# Editing a nanobody against Neorhizobium RecO

The surface this nanobody covers is a mostly helical patch of the DNA repair protein RecO, from an unclassified Neorhizobium. Leucines, isoleucines and alanines lie there among several acidic side chains and an arginine.

Target, possibly a single domain: LDEHLGEFKLEPIRLRAAKLMERATAVYGVQAMGALLRLLPERDPHPHLFEALDIILDAFDDPSDAGELFVRFELAVLNDLGFGLDLTECAATGGRENLVYVSPKTGRAVSREAGMPYADRMLALPGFLSEGAASAADRDSMAEAFRLTGYFLHRHVYEPRGLTENAARDGFVQAALKALSKDTERQTG

Starting nanobody: QVQLVETGGGSVQAGDSLTLSCAASERTSSIKIVGWYRQVPGKEREPVAALFVRRGRTNYADSVEGRFTISRDNAKNTMYLRMSSLKPEDTAVYYCAALGLSANRPIELYWGQGTQVTVSS

Predicted complex (target, then binder):
């Protein structure tokens, strides 16, 4: 039965979660990513996703990096479910410059120029997700990323199944953003 | 399709150094994490070292921190694990791994076939 395969796949995750239980981001992140993997079709066991999660968790010890890894995992799962985004080229122009929006309808990137007439109806494309991006995520761009992936997970995965979003994800988002705020507290005054 | 091949394993004495190499057959820009793992027969595979490619941040298992260094040479498509002050408990099969995470493509996960390291007391 799938429970035996699930126990096998969950055992490494649970062991690493025990080592990571000292951090709220790790606890919530393991719970949220695990819940997301349970939505995958049983006929395709996706051992590569579970192995990928193990590797991500080995690098998950720095809360400042955890958010980016989590968002990239969510994007990969969306892709495996058939709802992958296309963030490499502007949907309107084919160009690769100034990609700052994502169409909530199509999941495709849009340049500032092409998207500006519709900006109030677009999702933000955080800079660190752009191909060739030089900048690391900061609190604001990380929040944009969580909103981006959260929107598509809700629309394509949770809403059609009559499910509500996992509370562990909300916990992770808050913990990750809090960790990034620590980097800017030195300038308060 | 990327293949990872480990070399550099062997038998050494406690206190010696070894450097493992992991050559990739092709370069891909989607790789975000590279790492080294090890496994003793009858035990679970355990992480040894990881490198988050974008920021260059490294992470090490407590048991090897200060003794092992992970690095990579993009020009050669090669990752390294420099191991110093080796102990008998470092004896294991060592595997390199590479993980690609892209918004537009399936997850790419590659494992090497492993190389034996044996450390005698």
């Amino acid at each position: 039965l799938d429970e035996h395969l699930g126990e096998f796949k969950l055992e490494p995750i649970r062991l690493r979660a025990a080592k990571l239980m000292e951090r709220a981001t790790a606890v919530y992140g393991v719970q949220a990513m695990g819940a997301l993997l349970r939505l995958l079709p049983e006929r395709d066991p996706h051992p590569h996703l579970f192995e990928a999660l193990d590797i991500i968790l080995d690098a998950f010890d720095d809360p400042s990096d955890a958010g980016e890894l989590f968002v990239r995992f969510e994007l990969a799962v969306l892709n495996d479910l058939g709802f992958g985004l296309d963030l490499t080229e502007c949907a309107a122009t084919g160009g690769r410059e100034n990609l700052v929006y994502v169409s909530p309808k199509t999941g495709r990137a849009v340049s500032r120029e092409a998207g500006m007439p519709y900006a109030d109806r677009m999702l933000a494309l955080p800079g660190f997700l752009s191909e060739g991006a030089a900048s690391a995520a900061d609190r604001d761009s990380m929040a944009e990323a969580f909103r981006l992936t959260g929107y598509f997970l809700h629309r394509h995965v949770y809403e059609p199944r009559g499910l509500t979003e996992n509370a562990a994800r909300d916990g992770f988002v808050q913990a990750a953003l809090k960790a990034l705020s620590k980097d800017t507290e030195r300038q308060t005054g | 399709q990327v293949q990872l091949v480990e070399t550099g394993g062997g038998s050494v004495q406690a206190g010696d150094s070894l450097t493992l190499s992991c050559a990739a057959s092709e370069r891909t820009s989607s790789i975000k994490i590279v790492g080294w793992y090890r496994q003793v027969p009858g035990k679970e595979r355990e992480p040894v070292a990881a490198l988050f490619v974008r920021r260059g941040r490294t992470n090490y298992a407590d048991s090897v921190e200060g003794r092992f260094t992970i690095s990579r040479d993009n020009a050669k498509n090669t990752m390294y694990l420099r191991m110093s002050s080796l102990k008998p408990e470092d004896t294991a099969v060592y595997y390199c791994a590479a993980l690609g995470l892209s918004a537009n493509r399936p997850i790419e996960l590659y494992w090497g076939q492993g190389t034996q390291v044996t450390v005698s007391s």

Numbering is sequential along each chain, with no antibody scheme applied. All structures and binding verdicts here are computed, and none has been checked by experiment. A script chooses the edits, always in the binder, and each mutant is built on the current lead, initially the starting nanobody.

## Arginine in place of Phe52, valine in place of Leu99, leucine in place of Arg105 and Ile107

Phe52, in CDR2, rests on the target's Asp65 and Leu69. In CDR3, Leu99 covers RecO's Ala52, Ile55 and Ile56, Ile107 meets its Leu49, Ala52 and Ala76, and Arg105 grazes its Asn79.

These edits likely make the binder much looser than the current lead. The pose shifts, Arg52 pairs with the target's Asp61, and Val99 keeps only Ile55. Reduced hydrophobic cover may outweigh the new salt bridge.

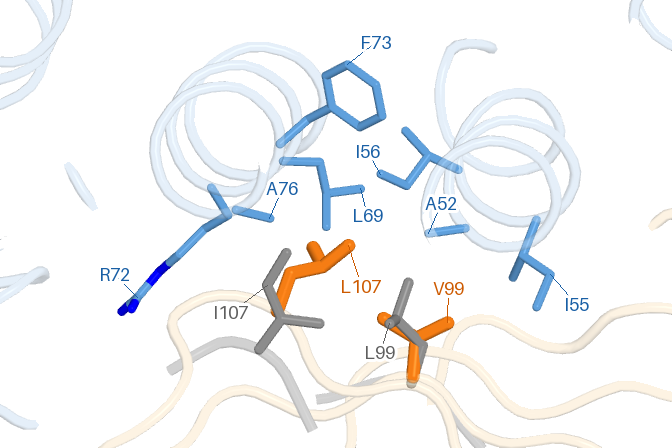
Leucine in place of Ile107 and valine in place of Leu99 near RecO's Ala52, Ile55 and Ile56, with the old binder overlaid on the new pose, old side chains gray, new ones orange and target residues blue. Each close-up shows one of several predicted models, with close polar atoms joined by dashes; the discussion ignores those that don't recur across predictions.

## Asparagine in place of Arg55, valine in place of Leu109

Arg55, in CDR2, forms a salt bridge with the target's Asp65, while Leu109, in CDR3, lies against its Glu51 and Ile55.

The pair may leave the binder about as potent at binding as the current lead, which stays. In a shifted pose, Asn55 hydrogen-bonds to RecO's Asp62 and Val109 touches its Ala52 and Ile55. New salt bridges from the binder's Lys32 and Arg54 perhaps offset the lost one.

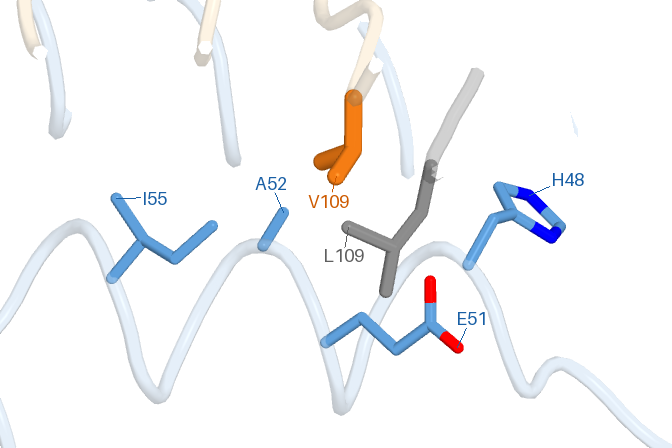
Valine in place of Leu109, beside RecO's Glu51, Ala52 and Ile55.

## Phenylalanine in place of Leu99, glycine in place of Ala103

Leu99 sits on the target's Ala52, Ile55 and Ile56, and Ala103, also in CDR3, touches its Leu87.

Together, these edits are a large predicted setback for binding. No reliable pose emerges, so contacts cannot explain it. A ring might fit poorly at position 99, or glycine might loosen the loop.

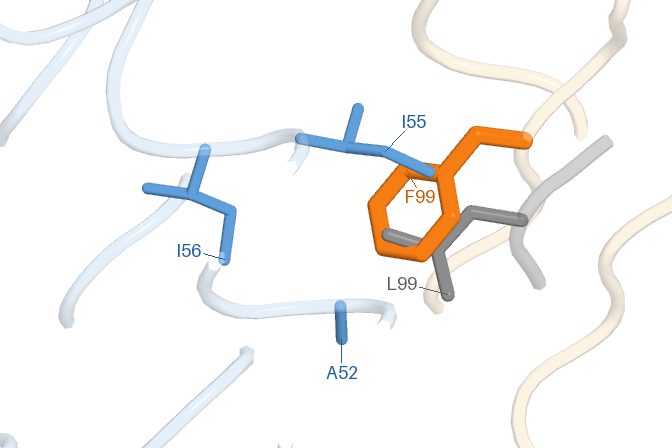
Phenylalanine in place of Leu99, with RecO's Ala52, Ile55 and Ile56.

## Arginine in place of Lys32, serine in place of Arg55

Lys32, in CDR1, presses against the target's Arg72, a like charge. Arg55 pairs with RecO's Asp65.

Following these edits, the modelled complex shows improved binding, and this mutant becomes the current lead. The pose moves, Arg32 bridges to the target's Asp65 and Glu68, and Ser55 hydrogen-bonds to its Asp62. Bringing a positive charge onto acidic partners plausibly helps, though neither edit is tested alone.

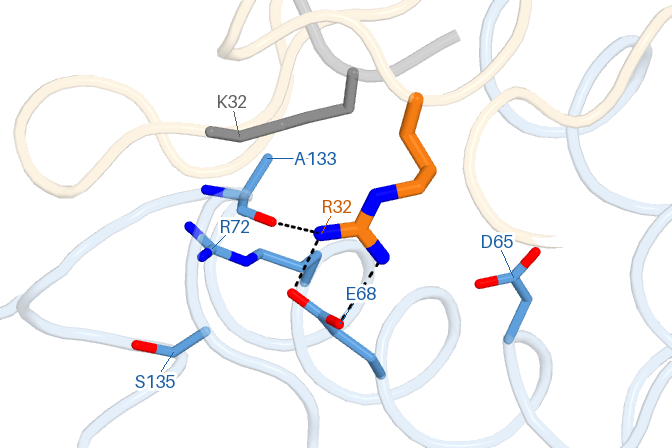
Arginine in place of Lys32, near RecO's Asp65, Glu68 and Arg72.

## Proline in place of Ala97, methionine in place of Leu99, aspartate in place of Asn104, tyrosine in place of Ile107

Within CDR3, Ala97 has no steady partner and Asn104 brushes the target's Thr88. Leu99 covers RecO's Ala52, Ile55 and Ile56, and Ile107 now meets its Ala52, Arg72, Phe73 and Ala76.

The set likely gives a far looser binder than the current lead. Without a dependable pose, the cause is unclear, although proline could distort the base of the loop.

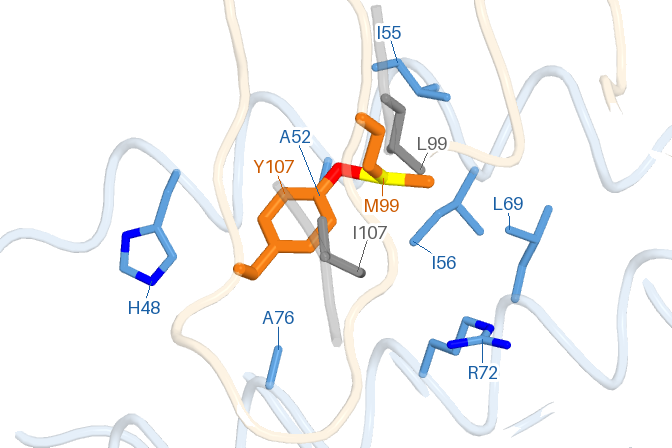
Tyrosine in place of Ile107 and methionine in place of Leu99, with RecO's Ile55, Ile56 and Ala76.

## Lysine in place of Ser55, tyrosine in place of Leu99 and Ser102, glutamine in place of Pro106

Ser55 hydrogen-bonds to the target's Asp62, and the backbone of Ser102 to its Arg72. Leu99 holds its hydrophobic patch, and Pro106 lies on RecO's Leu75 and Ala76.

These edits may render the binder much less potent at binding. The complex cannot be modelled with confidence, so crowding by the larger CDR3 side chains is only a guess.

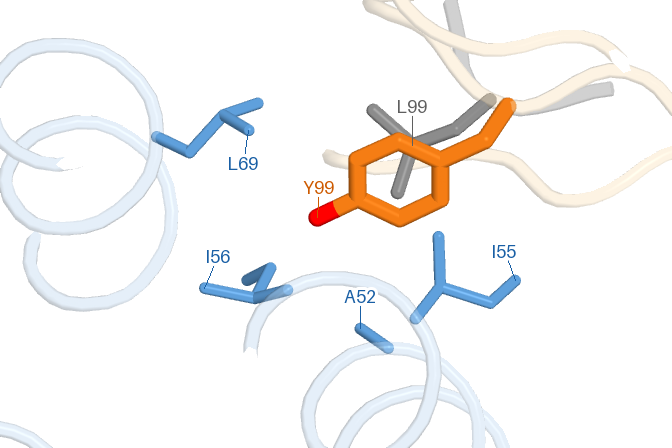
Tyrosine in place of Leu99, with RecO's Ala52, Ile55, Ile56 and Leu69.

## Threonine in place of Ser102, arginine in place of Pro106

Ser102 offers its backbone to the target's Arg72, while Pro106 rests on its Leu75 and Ala76.

Introduced into the current lead, the pair is a predicted setback. Arg106 keeps those contacts and adds a hydrogen bond to RecO's Asn79, but Thr102 has no steady partner. Losing the backbone bond or proline's rigidity could be responsible.

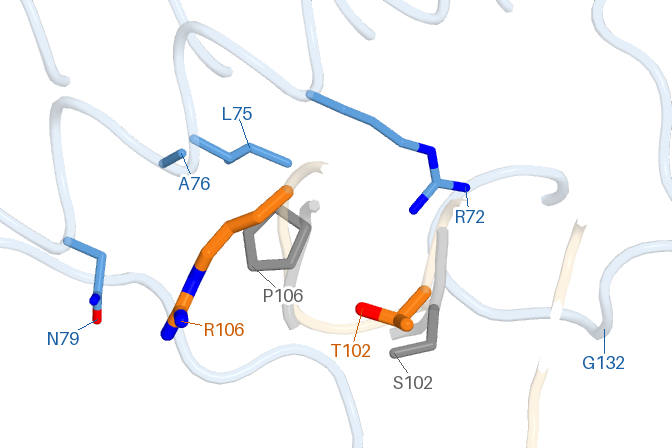
Arginine in place of Pro106 and threonine in place of Ser102, near RecO's Arg72, Leu75 and Asn79.

## Aspartate in place of Ser29, asparagine in place of Ser30, valine in place of Ile33 and Leu101

Neither CDR1 serine has a steady target contact. Ile33 touches RecO's Ile55 and Leu69, and Leu101, in CDR3, its Glu68, Leu69 and Arg72.

With these edits, the complex shows improved predicted binding, and they all pass into the current lead. Val33 keeps only the target's Ile55, Val101 keeps only its Arg72, and Asn30 skims its Gly132. These sparser contacts do not explain the gain.

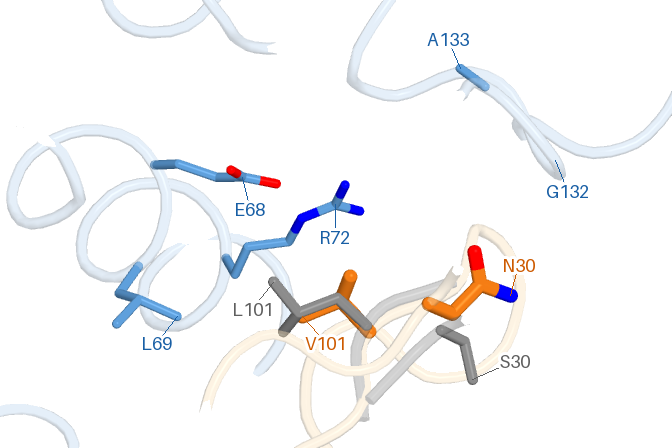
Valine in place of Leu101 and asparagine in place of Ser30, near RecO's Arg72 and Gly132.

## Serine in place of Phe52, glutamine in place of Leu99

Phe52 now lies over the target's Asp58 and Ala59, and Leu99 on its Ile55.

The two edits likely make the binder looser than the current lead. Ser52 hydrogen-bonds to RecO's Asp65, Gln99 moves to its Ile56, and the binder's Leu109 loses hold of the target's Ile55. Polar side chains probably replace this nonpolar packing poorly.

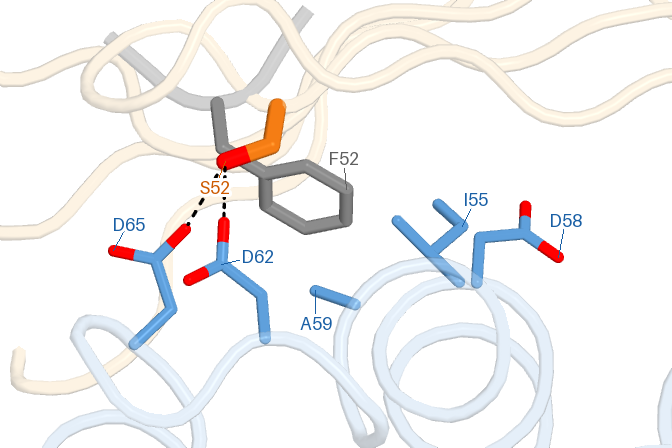
Serine in place of Phe52, near RecO's Asp58, Ala59 and Asp65.

## Tyrosine in place of Phe52 and Ile107, leucine in place of Arg54, isoleucine in place of Pro106

Phe52 covers the target's Asp58 and Ala59. Arg54, in CDR2, pairs with RecO's Glu68, bonds to its Ser135 backbone and touches its Ala136. Pro106 spans the target's Arg72, Leu75, Ala76 and Asn79, and Ile107 meets its Arg72 and Phe73.

This combination may leave the binder far less potent at binding. Both tyrosines find contacts, but Leu54 only grazes RecO's Glu68, and Ile106 keeps just Leu75 and Ala76. Losing the arginine's polar bonds is one plausible cost.

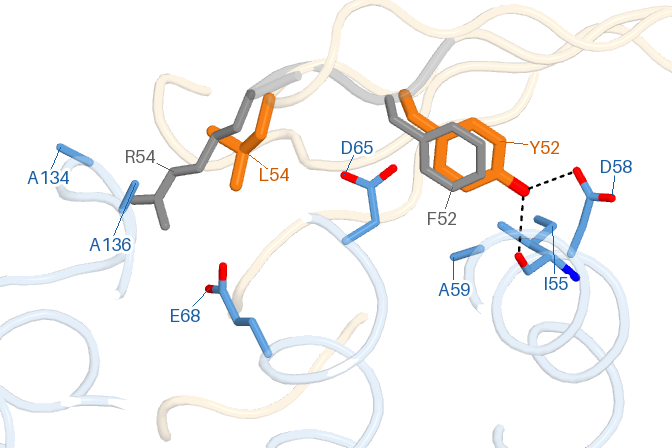
Tyrosine in place of Phe52 and leucine in place of Arg54, near RecO's Asp58, Glu68 and Ala136.

## Proline in place of Arg57, aspartate in place of Asn59

In CDR2, Arg57 forms a salt bridge with the target's Asp62, and Asn59 lightly touches its Asp58 and Asp61.

These edits are a predicted setback for binding. Pro57 has no steady contact, while Asp59 pairs with RecO's Arg16 and Lys19 but sits near its Asp58. A more negative loop probably suits this acidic stretch less well.

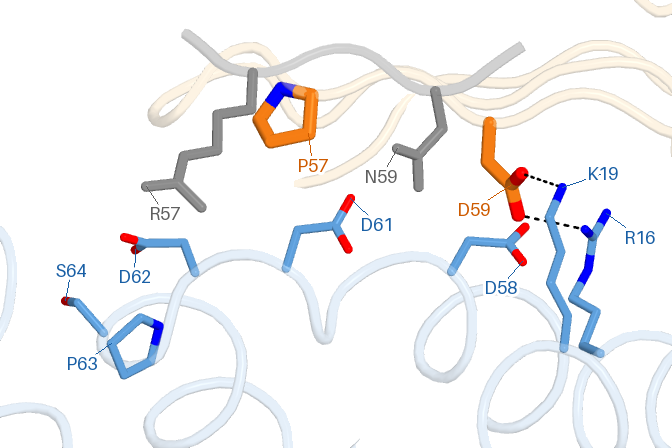
Proline in place of Arg57 and aspartate in place of Asn59, near RecO's Arg16, Lys19, Asp58 and Asp62.

## Phenylalanine in place of Val101, lysine in place of Ala103

Val101 leans on the target's Arg72, and Ala103 on its Leu87.

After these edits, modelled binding is essentially unchanged, so the current lead stays. Phe101 additionally reaches RecO's Gly132, while Lys103 moves to its Thr88, close to its positive Arg96. Extra packing and repulsion may cancel.

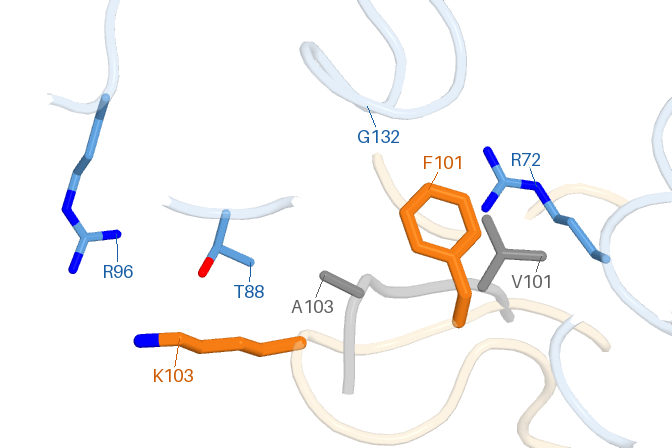
Lysine in place of Ala103 and phenylalanine in place of Val101 near RecO's Arg72, Thr88 and Arg96, with the old binder overlaid on the new pose.

## Glutamate in place of Arg32, glycine in place of Ala103, isoleucine in place of Pro106, leucine in place of Ile107

Arg32 pairs with the target's Glu68, beside its Leu69 and Arg72. Ala103 touches RecO's Leu87, Pro106 spans its Arg72, Leu75, Ala76 and Asn79, and Ile107 meets its Arg72 and Phe73.

The result is likely a much looser binder than the current lead. Glu32 pairs with the target's Arg72 but faces its Glu68, Gly103 loses Leu87, and Ile106 retains only Asn79. Leu107 keeps the old contacts, so charge reversal and thinner packing are likelier causes.

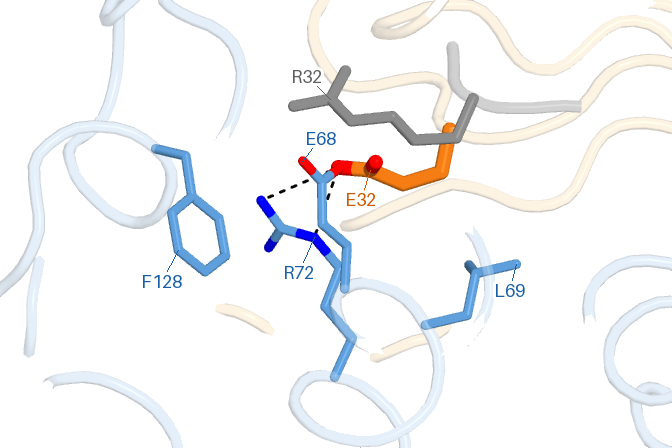
Glutamate in place of Arg32, near RecO's Glu68, Leu69 and Arg72.

## Leucine in place of Val53 and Ile107, alanine in place of Asn104, methionine in place of Leu109

Val53, in CDR2, has no steady partner, and Asn104 skims the target's Asn79 and Thr88. Ile107 meets RecO's Arg72 and Phe73, and Leu109 its Glu51 and Ile55.

These edits may render the binder more potent at binding, and the mutant becomes the current lead. Leu107 adds the target's Ala76, Met109 adds its Ala52, and the binder's Asn59 gains a hydrogen bond to RecO's Asp58. Fuller packing probably helps, though leucine at 107 also appears in two losing mutants.

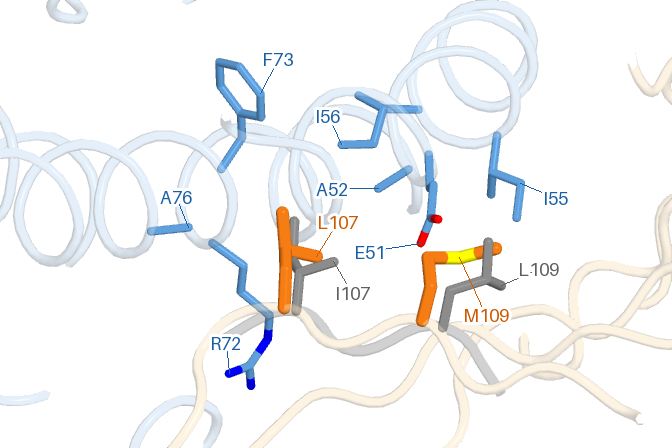
Leucine in place of Ile107 and methionine in place of Leu109, near RecO's Ala52, Ile55, Phe73 and Ala76.

## Glycine in place of Arg57, tyrosine in place of Leu99 and Leu107, glutamate in place of Ser102

Arg57 lies against the target's Asp61 and Asp62, and Leu99 on its Ile55. Ser102 grazes RecO's Arg72, and Leu107 covers its Arg72, Phe73 and Ala76.

In the current lead, these edits are a major predicted setback. Both tyrosines touch more of the target and Glu102 makes a backbone bond to its Arg72, but Gly57 has no steady contact and the binder's Ala103 leaves RecO's Leu87 and Thr88. The rings may displace CDR3.

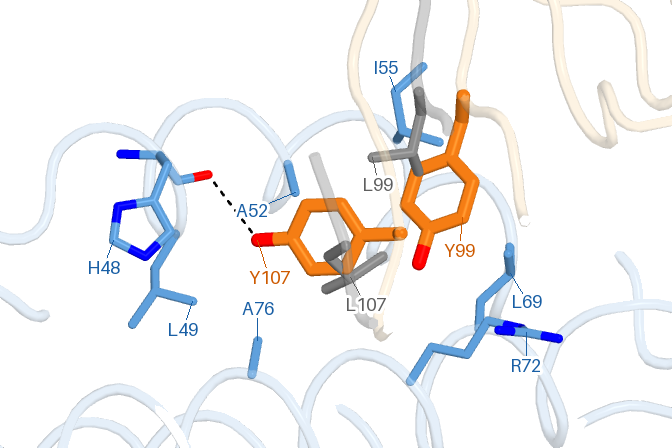
Tyrosine in place of Leu107 and Leu99, near RecO's His48, Ile55, Leu69 and Ala76.

## What RecO wants from a binder

The best design carries Asp29, Asn30, Arg32, Val33, Leu53, Ser55, Val101, Ala104, Leu107 and Met109. Its interface is confidently modelled, and its predicted binding is far better than the starting nanobody's.

Final nanobody: QVQLVETGGGSVQAGDSLTLSCAASERTDNIRVVGWYRQVPGKEREPVAALFLRSGRTNYADSVEGRFTISRDNAKNTMYLRMSSLKPEDTAVYYCAALGVSAARPLEMYWGQGTQVTVSS

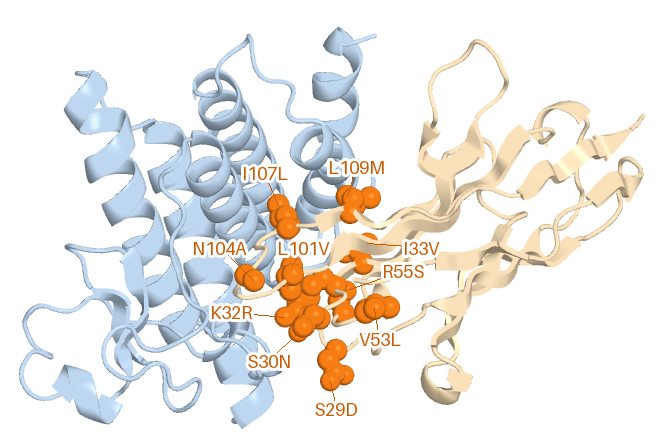
The whole final complex, with RecO pale blue, the binder pale orange and side chains that differ from the start as orange spheres.

The predictions favor nonpolar side chains on the target's helices: the binder's Val33, Leu99 and Met109 around RecO's Ile55, Phe52 over its Asp58 and Ala59, and Pro106 and Leu107 along its stretch from Arg72 to Asn79. At the edge, Ala103 touches the target's Leu87 and Thr88.

For the polar surface, they favor Arg32 against RecO's Glu68, Arg54 at its Ser135 backbone and Arg57 beside its Asp61 and Asp62. Neutral hydrogen bonders suffice at binder positions 55 and 59.

They disfavor replacing the binder's Phe52, Leu99, Pro106 or Arg57, and putting tyrosine at 107, glycine at 103 or an acid at 32 or 59. Every mutant that does so is predicted to bind worse, but each carries several edits, so these are patterns and no single cause is established.